Shaping a nanobody against a Caldisericum exile stress response protein

The starting design was a 125-residue nanobody directed at an Asp23/Gls24 family envelope stress response protein from Caldisericum exile.

Target sequence, possibly a single domain: MSKIILTIDALSSIIENVVLNIEGVKGLYGKSPVKCVFEDSIINVEVNVVARFDYDLRNLGNLIAETVKLEVENITPFKVSEIIVIFGDISYES

Starting nanobody: DVQLVESGGGLVQPGGSLRLSCAASGRTSSIRAMGWFRQAPGKAREFVVAITRFGNTNDAVSLEGRFTISRDNAKNTVYLQINSLRPEDTAVYYCASSVGRIIPRLSDPDNYDYWGQGTLVTVSS

Residues are numbered sequentially along each chain, with no antibody scheme. All structures and binding changes were computed, and none was confirmed by measurement.

The binder's CDR3 loop ran along a target strand, making backbone hydrogen bonds with Val85 and Phe87 and touching the neighboring helix. Its CDR2 lay across the target's sheet around Glu46, while binder Arg32 and Arg53 formed salt bridges with target Glu82. Each trial was compared with the baseline, the best design up to then.

Trial 1 introduced I102V and P104I in CDR3, where Ile102 had touched target Gly61 and Val85, and Pro104 target Leu57 and Arg58. Predicted binding was judged better, and both were kept. Val102 packed against target Gly61 and Phe87 and made a backbone hydrogen bond to Arg58, while Ile104 retained proline's partners. Binder Arg101 gained a salt bridge to Glu66, and Arg105 a backbone bond to Phe87. The pair probably seated the loop more snugly.

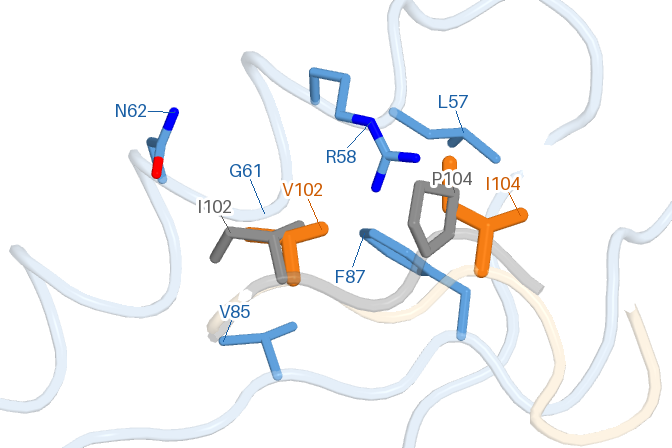
I102V and P104I near target Leu57, Arg58, Gly61 and Phe87, with old side chains gray, new ones orange and target residues blue. Each close-up shows one of several predicted models, with close polar atoms joined by dashes; the text goes by what most predictions agree on, which may be fewer bonds.

Trial 2 combined R105F and S107G. Binder Arg105 had bonded to target Phe87 through its backbone, and Ser107 had no steady partner. Modelled binding was enhanced, and both joined the baseline. Phe105 kept that bond and spread over target Gly88, Asp89 and Ile90, while Gly107 stayed out of contact. The ring plausibly buried more surface, though neither mutation was tested alone.

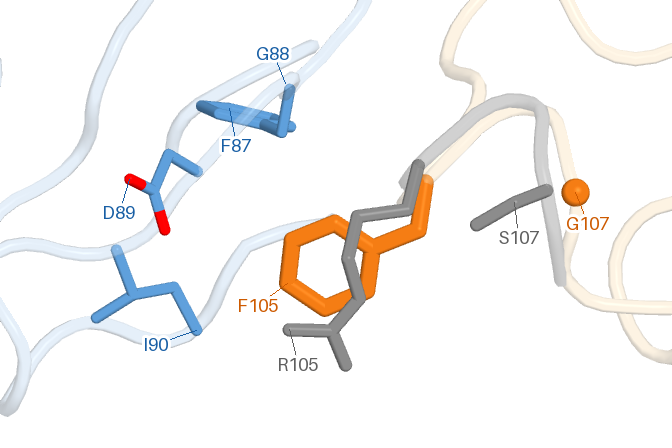
R105F and S107G beside target Phe87, Gly88, Asp89 and Ile90.

Trial 3 made F54R and N56K in CDR2. Phe54 had covered target Val37, Asn44, Glu46, Glu82 and Ile84, while Asn56 touched Lys35 and hydrogen-bonded to Glu46. The predicted outcome was a steep decline. Arg54 formed a salt bridge with Glu82 but left Val37 and Ile84, and Lys56 touched only target Asn48. Charge pairing apparently could not replace the lost packing and hydrogen bond.

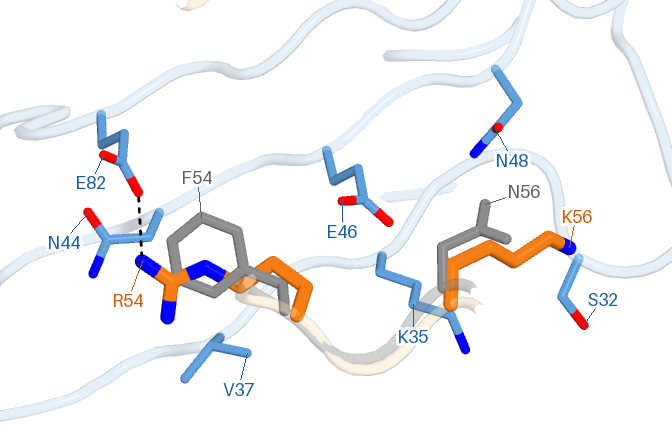
F54R and N56K among target Lys35, Val37, Glu46, Asn48 and Glu82.

Trial 4 tested R32Y in CDR1, where arginine had paired with target Glu82 and leaned on Ile84. The computed verdict was impairment. Tyr32 kept only the Ile84 contact, so the likely cost was a salt bridge lost with no polar bond in its place.

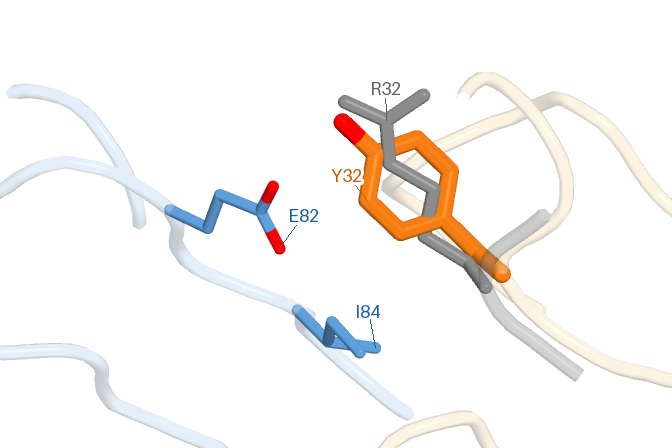
R32Y beside target Glu82 and Ile84.

Trial 5 put L106P into CDR3, at a leucine that by then had no steady target contact. Predicted affinity held about level, and the baseline stayed. Pro106 packed against target Ile86 while binder Val102 lost touch with Asn62, changes that may have cancelled.

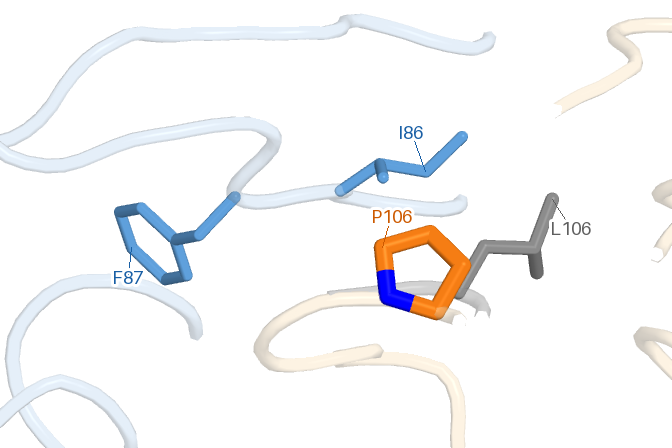
L106P near target Ile86 and Phe87.

Trial 6 brought N111L. Binder Asn111 had initially hydrogen-bonded to target Arg58 but had no lasting contact in the baseline. Predicted binding was judged far worse. Leu111 found no partner either, so the contacts did not explain the drop. The asparagine may have supported the shape of CDR3.

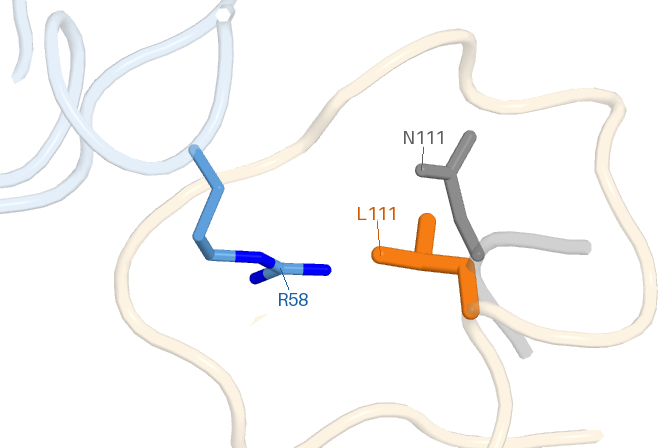
N111L with target Arg58.

Trial 7 combined F54L, R101Q, I103N and F105L. Binder Phe54 had covered the sheet, and Arg101 had engaged target Asn62, Ala65 and Glu66. Arg101, Ile103 and Phe105 had supplied the backbone bonds to Val85 and Phe87, with Phe105 also reaching Ile90. Modelled binding was greatly diminished, and the nanobody shifted. Leu54 still lay on the sheet, but Gln101 lost steady contact, Asn103 merely grazed Val85, and Leu105 touched only Phe87. Disrupted strand pairing was a likely cause, though no single mutation could be blamed.

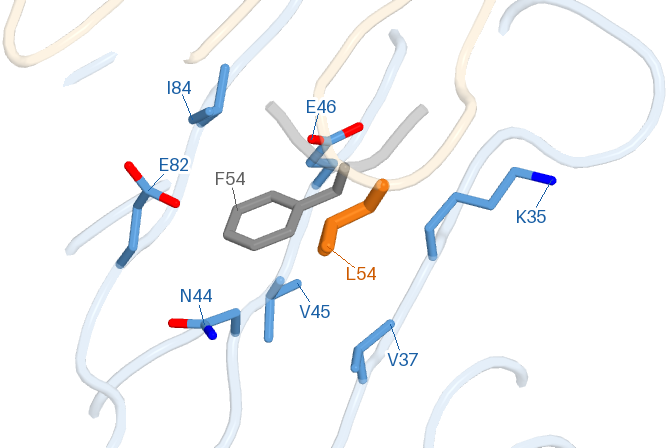
F54L among target Lys35, Val37, Asn44, Val45 and Glu46.

Trial 8 paired T52L with V102G. Binder Thr52 had hydrogen-bonded to target Glu46, and Val102 had nestled against Gly61, Asn62 and Phe87. The result was a sharp decline in predicted binding. The nanobody could not be placed reliably, leaving no new contacts to interpret. Leucine lacks threonine's hydroxyl and glycine has no side chain to pack, so two anchors may have weakened together.

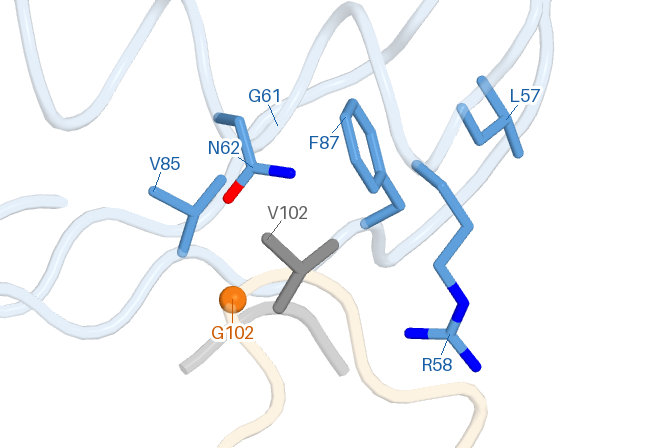
V102G, overlaid on the earlier design's pose, near target Arg58, Gly61, Asn62 and Phe87.

Trial 9 used F54A alone, removing the binder ring that had spanned target Val37, Asn44, Glu46, Glu82 and Ile84. The prediction was weaker binding. Ala54 reached only Lys35 and Glu46, suggesting that this partly hydrophobic patch needed a large side chain to cover it.

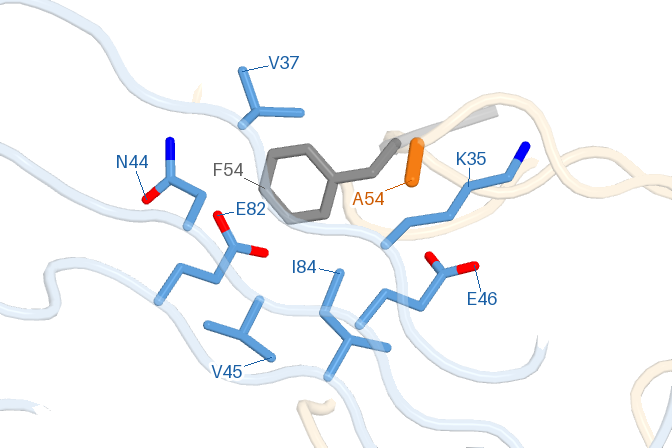
F54A facing target Lys35, Val37, Glu46 and Ile84.

Trial 10 introduced N56Y, replacing the binder asparagine that had touched target Lys35 and hydrogen-bonded to Glu46. Predicted affinity rose, and the mutation was carried forward. Tyr56 packed against target Ile86, and the backbone of binder Phe54 now bonded to Glu46. The loop seemingly gained hydrophobic contact while still satisfying the glutamate.

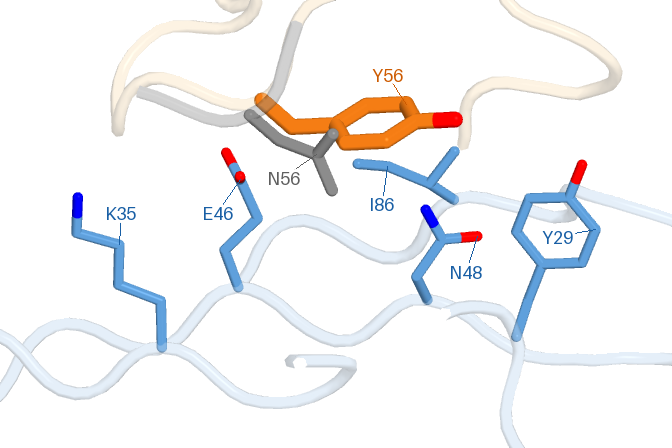
N56Y near target Lys35, Glu46 and Ile86.

Trial 11 tried R32Y on this baseline, where binder Arg32 still paired with target Glu82 and touched Ile84. Predicted binding was judged worse. Tyr32 packed against both without a polar bond, and binder Phe54 lost its backbone bond to Glu46. Packing alone again seemed a poor exchange for the salt bridge.

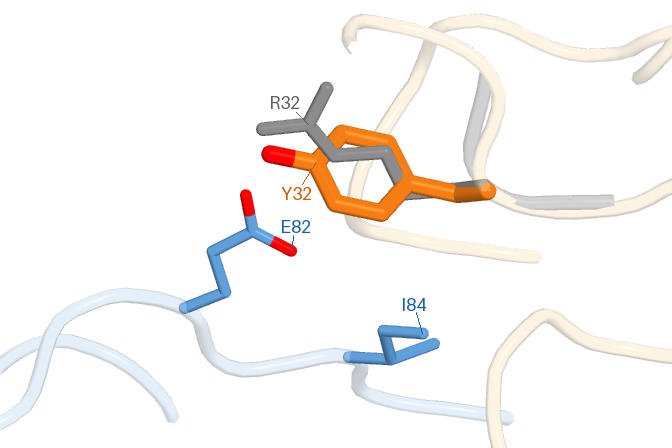
R32Y with target Glu82 and Ile84.

Trial 12 made S98N at a CDR3 serine with no steady target contact. Modelled binding was diminished. Asn98 also stayed clear of the target, so the contacts offered no explanation, although a larger side chain could have crowded the base of the loop.

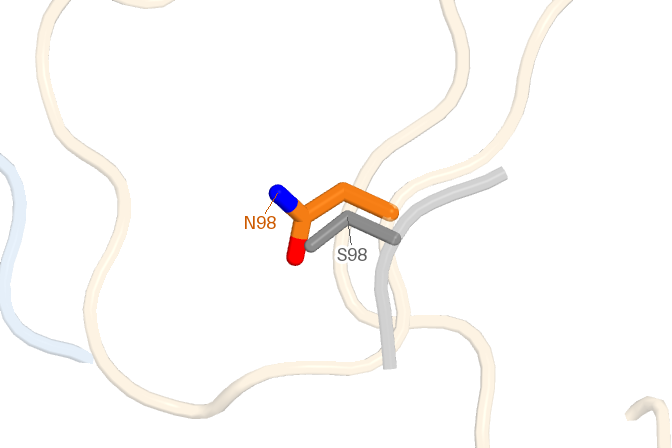
S98N, with no target residue close enough to draw.

Trial 13 combined Y56N and N58I in CDR2. Tyr56 had rested on target Ile86, and binder Asn58 had no lasting partner. The computed outcome was a large decline. Asn56 regained its hydrogen bond to Glu46, but Ile58 made no steady contact and binder Phe54 lost its backbone bond. Giving up the tyrosine's packing without a replacement probably contributed.

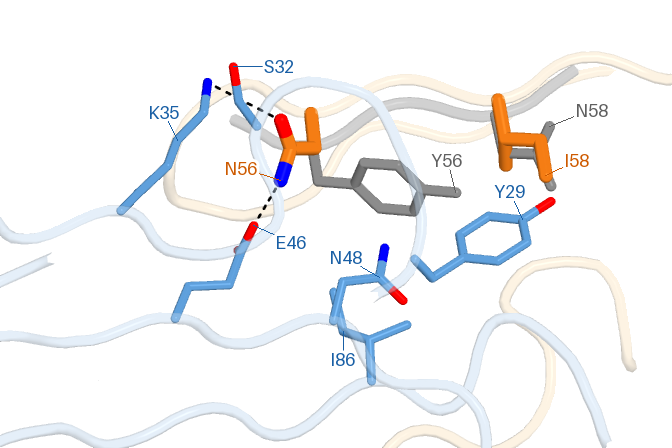
Y56N and N58I near target Lys35, Glu46, Asn48 and Ile86.

Trial 14 brought together R32Y, Y56N, N58I and L106P. Binder Arg32 had engaged target Glu82 and Ile84, Tyr56 had touched Ile86, and Asn58 and Leu106 had no steady partners. The predicted verdict was improvement, and all four entered the baseline. This time Tyr32 hydrogen-bonded to Glu82 as well as packing against it and Ile84. Asn56 engaged Lys35 and Glu46, Pro106 packed against Ile86, and Ile58 brushed it. Binder Ile103 also reached Ile84, and Phe105 reached Leu57.

None of these mutations had helped in its earlier trials, so they apparently depended on one another. Proline may have taken over Tyr56's role at Ile86, while Tyr32's hydrogen bond stood in for the salt bridge.

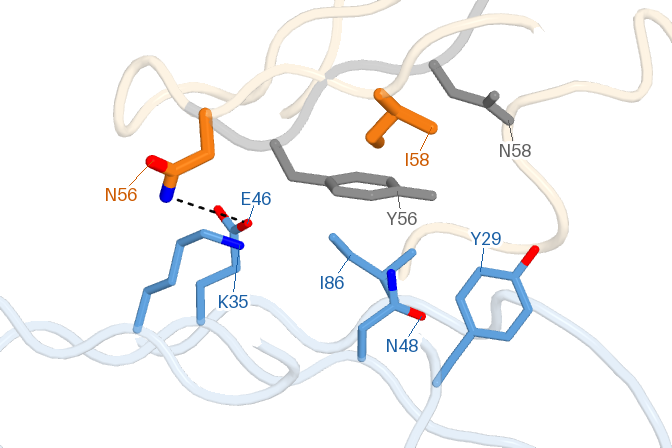
Y56N and N58I with target Tyr29, Lys35, Glu46 and Ile86.

Trial 15 introduced F54Y and N56D. Binder Phe54 had covered target Asn44, Val45, Glu46, Glu82 and Ile84, and Asn56 had touched Lys35 and bonded to Glu46. Predicted affinity fell sharply. Tyr54 hydrogen-bonded to Glu82 but left Val45 and Glu46, while Asp56 put a negative charge beside Glu46. Repulsion was a plausible cause, though the tyrosine may have contributed.

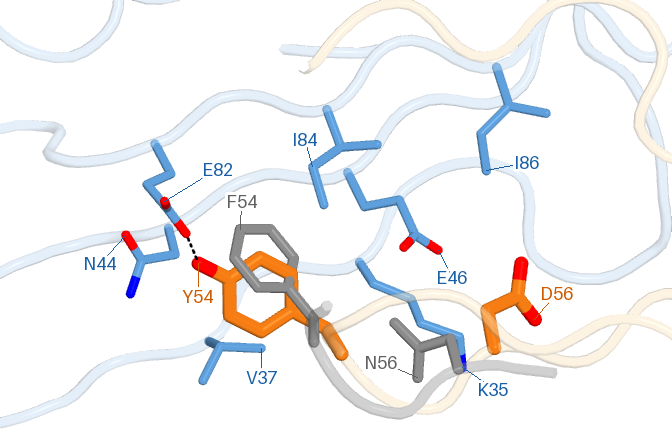
F54Y and N56D among target Lys35, Asn44, Glu46, Glu82 and Ile84.

Trial 16 paired T52I with N56E, replacing two binder residues that had hydrogen-bonded to target Glu46. Predicted binding was judged worse. Ile52 packed against Glu46, Ile84 and Ile86, but both hydrogen bonds vanished and Glu56 set one carboxylate near another. The added packing apparently could not offset this.

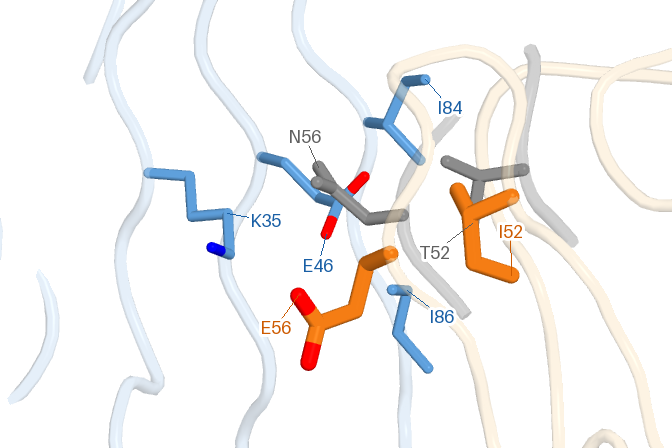
T52I and N56E near target Lys35, Glu46, Ile84 and Ile86.

The best design overall came from trial 14 and carried R32Y, N58I, I102V, P104I, R105F, L106P and S107G. Its interface was modelled with confidence, and it was predicted to bind far better than the starting design.

Final nanobody: DVQLVESGGGLVQPGGSLRLSCAASGRTSSIYAMGWFRQAPGKAREFVVAITRFGNTIDAVSLEGRFTISRDNAKNTVYLQINSLRPEDTAVYYCASSVGRVIIFPGDPDNYDYWGQGTLVTVSS

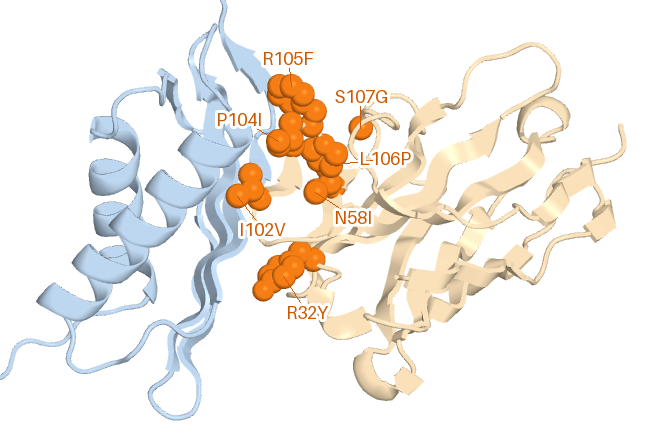
The whole final complex, with the target pale blue, the binder pale orange and side chains that differ from the start as orange spheres.

For this target, the predictions favored a CDR3 that paired its backbone with target Val85 and Phe87. In the best design, binder Arg101 reached target Glu66, compact Val102 and hydrophobic Ile104 fitted against the helix, Ile103 covered Ile84 and Ile86, and aromatic Phe105 extended to Ile90.

On the sheet, they favored phenylalanine at binder position 54 and neutral hydrogen-bond donors, such as Thr52 and Asn56, facing target Glu46. Target Ile86 suited a packing partner, either Tyr56 or, in combination with other mutations, Pro106. Target Glu82 suited a salt bridge from binder Arg53 and a polar bond from position 32, where tyrosine served only in the combination that let it hydrogen-bond.

The predictions disfavored shrinking Phe54, variants with a charge at binder position 56, and disturbing the strand pairing. They also argued against casually replacing binder Ser98 or Asn111, which mattered despite having no steady contact.